# Editing a nanobody against SdhE

The target was the FAD assembly factor SdhE from a Gammaproteobacteria bacterium.

Target sequence: MSEISRLRWRCRRGMKELDMAMLTYLDNAYEAAADEEKEAFKSLLDYQEPELYGLIAGTIVAGDEPINKVIQYIRANLKPIP

Starting nanobody, numbered sequentially along the chain: QVQLVESGGGLVQAGGSLRLSCAASGYSQDIYYWGWYRQAPGKERELVAGIKGSDDDPYYADSVKGRFTISRDNAKNTVYLQMNSLKPEDTAVYYCAAEINSDHIYRYWGQGTQVTVSS

Predicted complex (target, then binder):
Amino acid sequence: MSEISRLRWRCRRGMKELDMAMLTYLDNAYEAAADEEKEAFKSLLDYQEPELYGLIAGTIVAGDEPINKVIQYIRANLKPIP
Amino acid sequence: QVQLVESGGGLVQAGGSLRLSCAASGYSQDIYYWGWYRQAPGKERELVAGIKGSDDDPYYADSVKGRFTISRDNAKNTVYLQMNSLKPEDTAVYYCAAEINSDHIYRYWGQGTQVTVSS
Repeated sequence: MSEISRLRWRCRRGMKELDMAMLTYLDNAYEAAADEEKEAFKSLLDYQEPELYGLIAGTIVAGDEPINKVIQYIRANLKPIP
Repeated sequence: QVQLVESGGGLVQAGGSLRLSCAASGYSQDIYYWGWYRQAPGKERELVAGIKGSDDDPYYADSVKGRFTISRDNAKNTVYLQMNSLKPEDTAVYYCAAEINSDHIYRYWGQGTQVTVSS
């Protein structure tokens, strides 16, 4: 299984809102991202739900710049689910 | 409306095996994704294995890789999880999940089946 395919499975966390948020980055930014951003994205897949929600909603700010870049991309590119 | 019914949970000693089954009914389209999730007390639900309806390249979480095998029978609309070499840390409620081709933005869940692995 390819790295992208495995990461796509890991985005399926059980909550569609978070799934769609993480898939937004994976599908549109991950392959072109710098290595440190790729590692930040993979670490975010291991975050607990309340922390990840807080980062995406903007109520929590990470101290790690690569994580903030990933989160800022996600927040800027979220689409409402119809 | 899709209904998922799990079976095969129970109590087993460490090193033992269990086979979970999940049958889908109440839909008119093929299953797009199957997933087995688990949730231990005080922990978040996690995906442990997944398989698409259209290919045979299954996903496994690192914690179960080499011990668990997901398989499906499209003619019966059923997914299986063969769990070998069970450990106490595998103790959880196991949930079947599915997405159908006509509504891949919605995930359907079973009621869960308890798996308890005693040391």

All structures and effects on binding described here came from computational prediction, and none was measured in a laboratory.

## The binder residues around target Trp9 and Arg12

Round 1 paired Tyr33Leu in CDR1 with Glu99Val in CDR3, and the predicted interaction was far weaker than that of the incumbent, the starting design. Binder Tyr33 had packed against target Trp9 and Arg12, while Glu99 had formed salt bridges with target Arg12 and Lys16. The variant could not be placed reliably on the target. It had lost both an aromatic ring and a negative charge, so neither edit could be blamed alone.

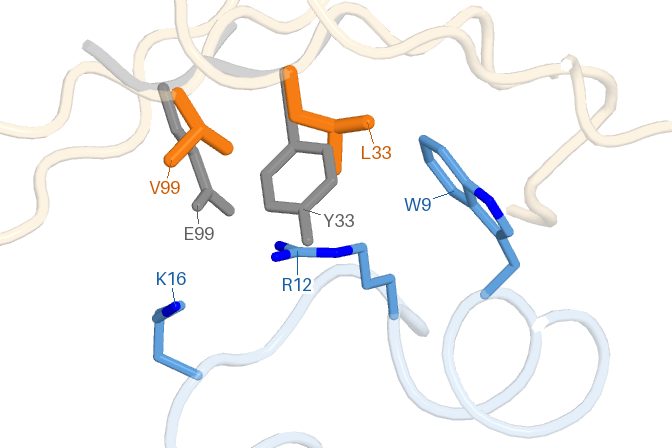
Tyr33Leu and Glu99Val laid onto the earlier pose, with old side chains in gray, new ones in orange, and target Trp9, Arg12 and Lys16 in blue. Only one of the repeated predictions is pictured each time, with dashes for its possible hydrogen bonds; only those that persist from model to model count as bonds in the text.

When Tyr59Phe was applied to CDR2 in round 2, binding was predicted to weaken. The tyrosine had rested against target Met1, Arg6, Trp9 and Arg10. Phenylalanine keeps the ring and lacks only the hydroxyl, which suggested that a polar tip suited this arginine-rich patch. No hydrogen bond had been identified for that hydroxyl, however, and the variant's pose was uncertain.

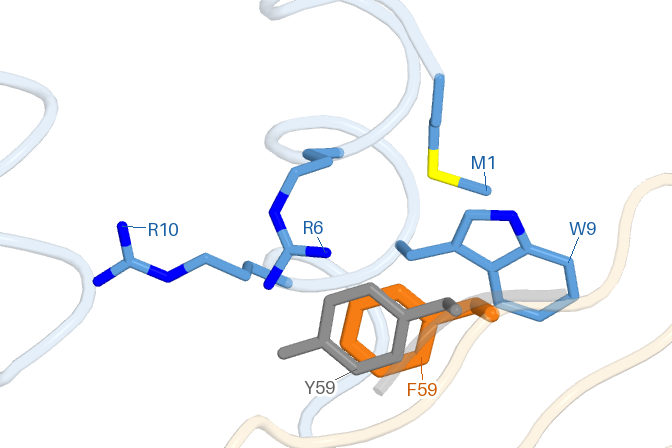
Tyr59Phe with target Met1, Arg6, Trp9 and Arg10.

Round 3 evaluated Tyr33Phe, and the computed call was unfavorable. The ring could in principle still have lain against target Trp9 and Arg12, but no dependable complex emerged. The hydroxyl seemed to matter here too, although the original packing contacts did not show why.

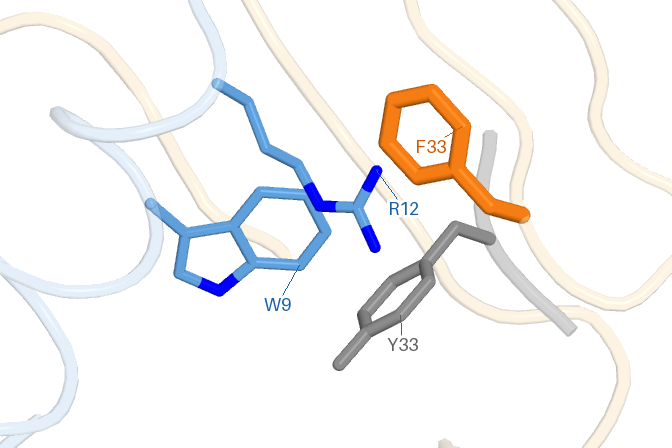
Tyr33Phe with target Trp9 and Arg12.

## CDR3 near target Lys16, and CDR2 near target Trp9

Round 4 brought Ile105Gly in CDR3, and the prediction, in brief, was far worse. The isoleucine had only grazed target Lys16, so lost contact hardly accounted for so large a drop. Glycine may have made the loop too flexible, but the variant gave no trustworthy pose in which to check this.

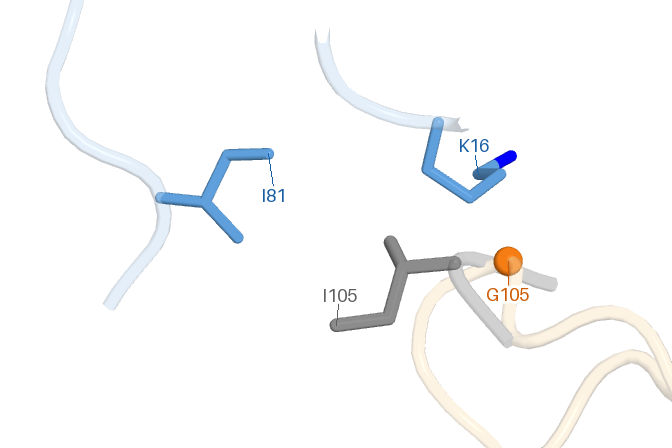
Ile105Gly laid onto the earlier pose, with target Lys16 and Ile81.

Carrying Ile105Tyr in round 5, the binder formed a weaker modelled interaction than the incumbent did. A large aromatic group replaced a side chain that had scarcely reached target Lys16, and the binding geometry became uncertain. Neither removing this side chain nor enlarging it had helped, and the starting design remained the incumbent.

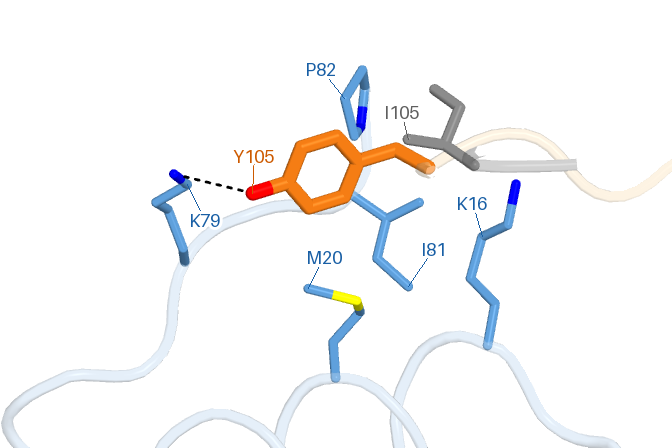
Ile105Tyr with target Lys16, Met20, Lys79, Ile81 and Pro82.

When Lys52Gln in CDR2 and Ile105Ala in CDR3 were applied together in round 6, binding was expected to strengthen. Binder Lys52 had only brushed target Trp9, whereas Gln52 packed against it. Ala105, like the isoleucine, made only marginal contact with target Lys16. Elsewhere, binder Tyr37 gained packing on target Gly14, and binder Asp57 gained a hydrogen bond to the backbone of target Met1. Target Lys16 lost its salt bridge with binder Glu99, but also its potentially repulsive closeness to binder Arg107.

A neutral amide plausibly suited this positively charged surface better than lysine did, though the effects of the two edits were not separated. Both were carried forward in the new incumbent.

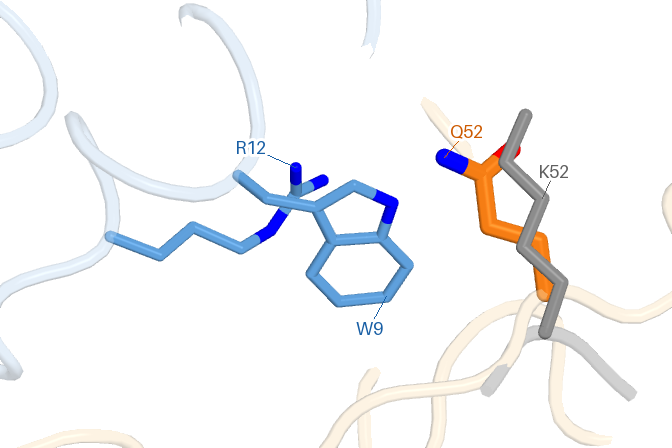
Lys52Gln with target Trp9 and Arg12.

Round 7 evaluated His104Val in CDR3, and the predicted effect was strongly favorable. The histidine had hydrogen-bonded to target Arg12 and leaned on Leu23. Valine exchanged those contacts for packing against target Arg12, Lys16, Asp19 and Met20. Binder Glu99 also gained packing on target Arg12, as did binder Ala105 on target Pro82. The compact nonpolar side chain probably let the loop settle against the methionine and the carbon portions of the charged residues, outweighing the lost hydrogen bond. Val104 joined Gln52 and Ala105 in the incumbent.

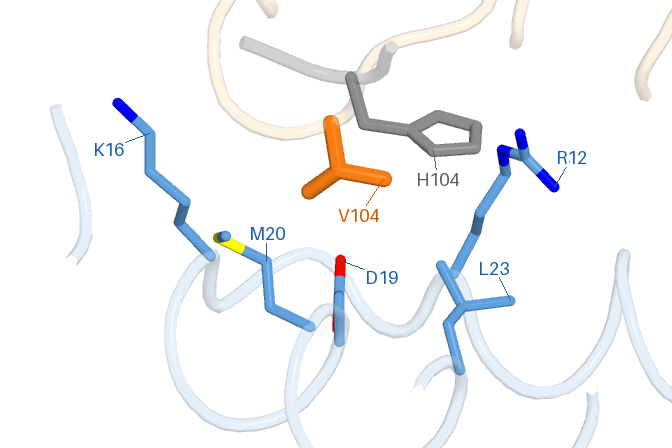
His104Val with target Arg12, Lys16, Asp19, Met20 and Leu23.

## The target's N-terminal helix and the loop after it

Round 8 combined Tyr59Ile with Val104Ile, and the short summary of the prediction was much worse. The first edit removed the ring lying across target Met1, Arg6, Trp9 and Arg10. The second added a carbon where valine had fitted among target Arg12, Lys16, Asp19 and Met20. Lost aromatic packing, crowding in CDR3 or both could have been responsible, and the modelled complex was too uncertain to distinguish them.

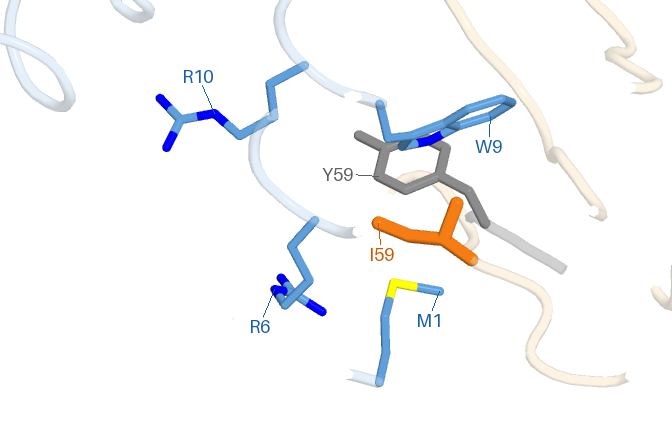
Tyr59Ile with target Met1, Arg6, Trp9 and Arg10.

Carrying Tyr59Asn in round 9, the binder had a far weaker predicted interaction than the incumbent. Asparagine is polar, but it cannot cover the surface that tyrosine had spanned from target Met1 to Arg10, and no convincing pose was found. Taken with Tyr59Phe, this suggested that the position needed the ring and the hydroxyl together.

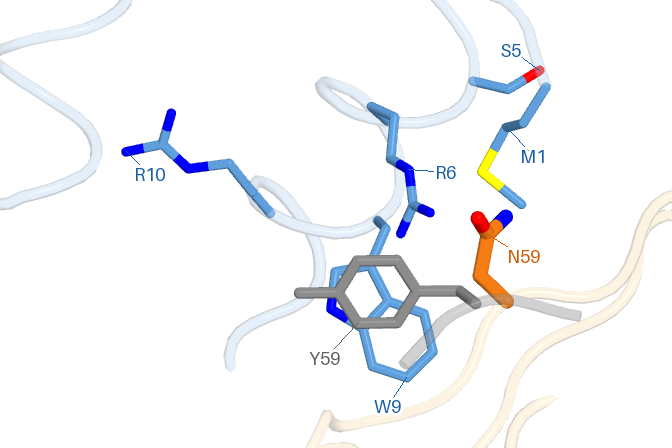
Tyr59Asn with target Met1, Ser5, Arg6, Trp9 and Arg10.

When Glu99Asp was applied in round 10, binding was predicted to weaken sharply. The glutamate had both packed against target Arg12 and formed a salt bridge with it. Aspartate carries the same charge on a side chain one carbon shorter, so reach was a likely problem, although its contacts could not be resolved.

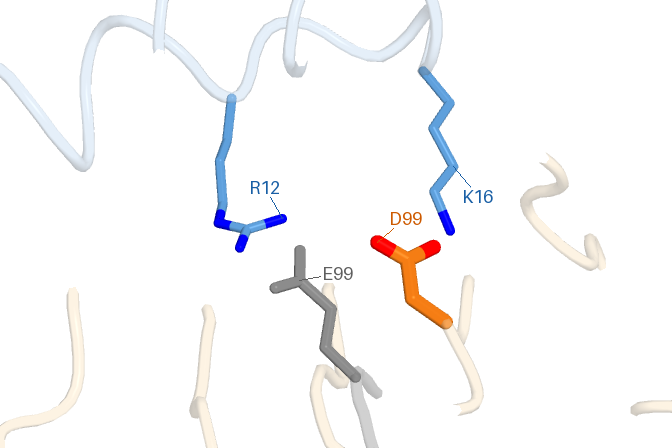
Glu99Asp with target Arg12 and Lys16.

Tyr33Ile was evaluated in round 11, and the computed call was strongly unfavorable. A branched aliphatic group replaced the flat ring against target Trp9 and Arg12, leaving the binder without a well-defined placement. Hydrophobicity alone appeared insufficient, in keeping with the earlier phenylalanine and leucine variants.

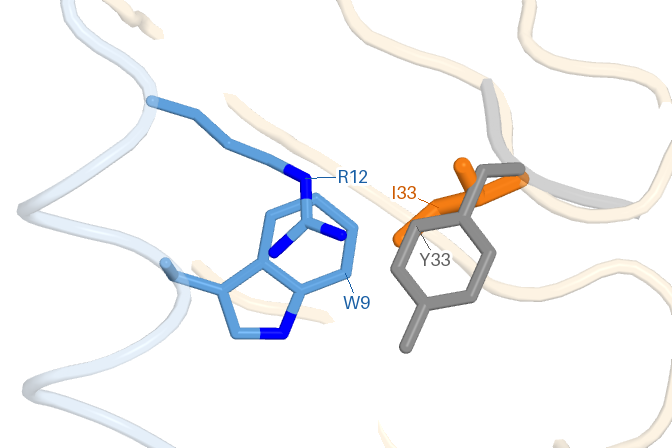
Tyr33Ile laid onto the earlier pose, with target Trp9 and Arg12.

## CDR2 beside target Met1 and Trp9

Round 12 introduced Asp57Arg, which the prediction summed up as far worse. The aspartate had packed against target Met1 and hydrogen-bonded to its backbone, whereas arginine hardly touched that residue. Packing was also lost between binder Tyr59 and target Arg10, binder Glu99 and target Arg12, and binder Val104 and target Asp19. An arginine side chain cannot replace aspartate as a hydrogen-bond acceptor, and its length and positive charge may have shifted the binder on this basic surface.

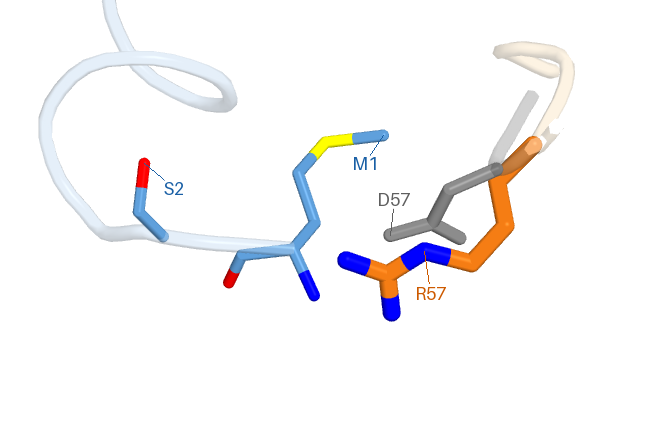
Asp57Arg with target Met1 and Ser2.

With Gln52Met in round 13, the binder formed a much weaker modelled interaction than the incumbent. Glutamine had rested on target Trp9, and methionine is of similar length and often sits well on aromatic rings. The variant nevertheless had no reliable pose. The polar amide may have mattered in a way that the packing contact did not reveal.

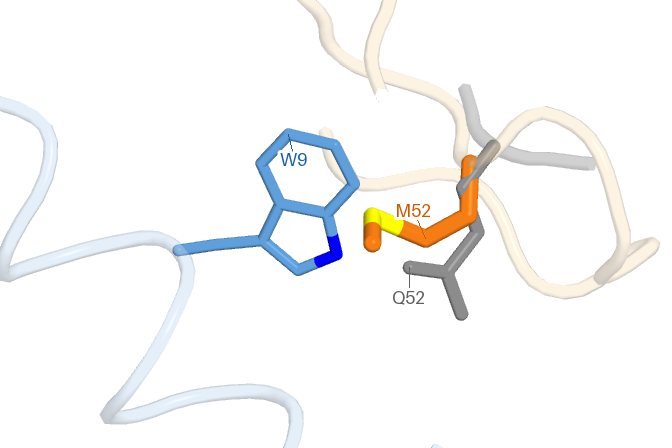
Gln52Met with target Trp9.

When Gln52Phe was applied in round 14, binding was expected to weaken greatly. A ring might have stacked on target Trp9 in place of the glutamine, but no credible arrangement was predicted. Both hydrophobic replacements had now fared poorly, which pointed to a preference for a neutral polar side chain.

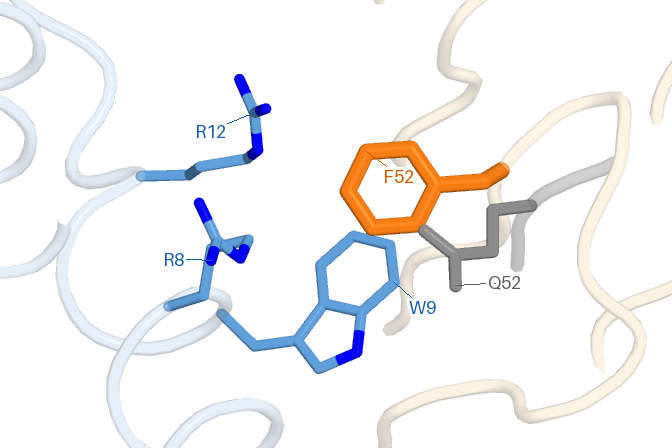
Gln52Phe with target Arg8, Trp9 and Arg12.

## CDR3 along target Arg12 to Leu23

Round 15 evaluated Glu99Arg, and the predicted effect was heavily unfavorable. The edit turned the acidic partner of target Arg12 into another positive charge, in a region where binder Arg107 already lay close to that residue. Repulsion and the loss of the salt bridge were reasonable explanations, though the variant's position on the target remained unclear.

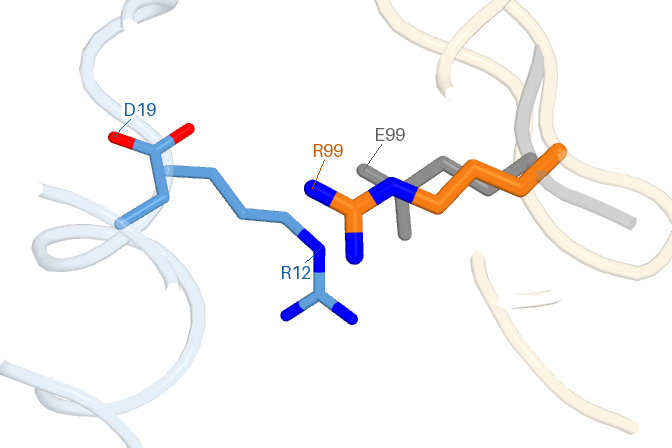
Glu99Arg laid onto the earlier pose, with target Arg12 and Asp19.

Round 16 joined Glu99Gln with Ala105Asp, and the computed verdict, put briefly, was far worse. Glutamine kept the length of glutamate but lacked the charge for a salt bridge with target Arg12. Binder Ala105 had hydrogen-bonded through its backbone to target Lys16 and packed against target Pro82, a nonpolar neighbor that an aspartate might suit poorly. With two edits and no settled pose, the loss could not be assigned to either.

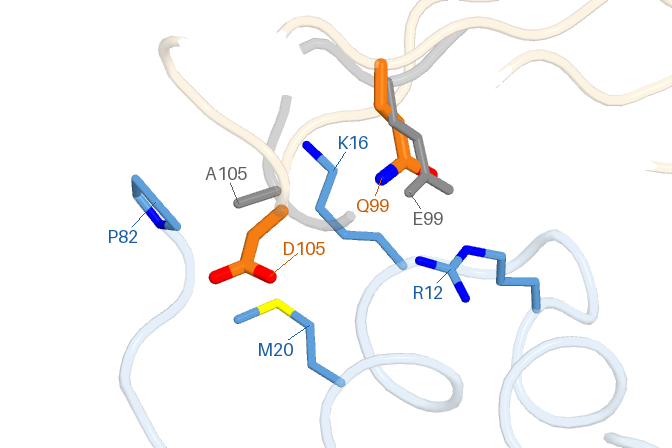
Glu99Gln and Ala105Asp laid onto the earlier pose, with target Arg12, Lys16, Met20 and Pro82.

Carrying Val104Pro in round 17, the binder formed a stronger predicted interaction than the incumbent. Proline kept valine's packing against target Asp19 and Met20, gave up Arg12 and Lys16, and reached Leu23. Binder Tyr37 meanwhile lost its hydrogen bond to the backbone of target Arg12. A shift toward the nonpolar part of the target helix, perhaps with a stiffer CDR3 loop, seemed to outweigh these losses. The edit was kept.

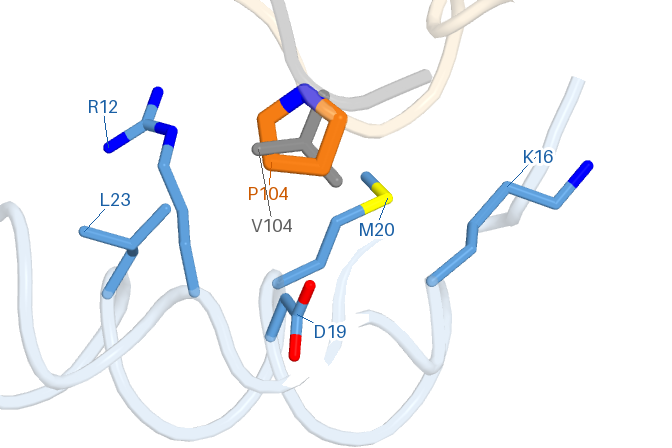
Val104Pro with target Arg12, Lys16, Asp19, Met20 and Leu23.

## The whole interface

The best design overall carried Lys52Gln, His104Pro and Ile105Ala. It was predicted to bind far better than the starting nanobody, and its interface was modelled with confidence.

Final sequence: QVQLVESGGGLVQAGGSLRLSCAASGYSQDIYYWGWYRQAPGKERELVAGIQGSDDDPYYADSVKGRFTISRDNAKNTVYLQMNSLKPEDTAVYYCAAEINSDPAYRYWGQGTQVTVSS

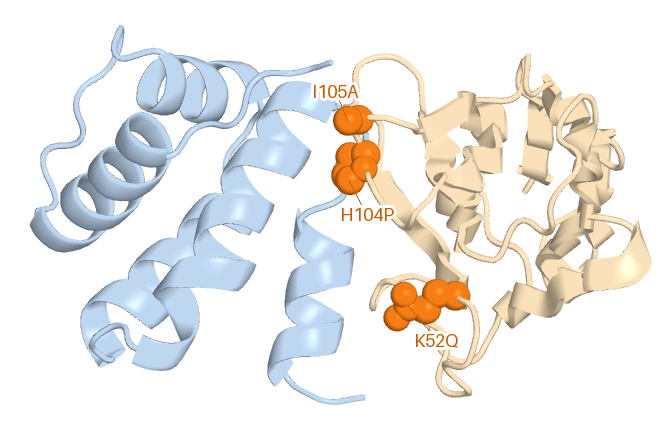
The final complex, with the target in pale blue, the binder in pale orange, and the side chains that differ from the start as orange spheres.

Around target Trp9, the predictions favored tyrosine at binder positions 33 and 59, where even phenylalanine fell short, and a neutral polar glutamine at 52. They also favored two acidic binder residues: Asp57 at the backbone of target Met1, and Glu99, with its full length, at target Arg12. In CDR3, position 104 did best with a compact nonpolar residue, especially proline against target Asp19, Met20 and Leu23. Alanine at 105 ended up against target Met20 and Pro82, although its own benefit was never isolated.

The framework also contributed modelled contacts, none of them tested by an edit. Binder Glu44 and Asp62 formed salt bridges with target Arg13 and Arg6, respectively. Binder Leu47 lay against target Trp9, and binder Tyr37 and Trp109 covered target Gly14.

The predictions argued against replacing either Tyr33 or Tyr59, placing arginine at 57 or 99, shortening Glu99, making 52 hydrophobic, or putting glycine or tyrosine at 105. They favored a binder that met this arginine-rich face with tyrosine rings and well-placed acids, and met the patch around target Met20 with small nonpolar side chains.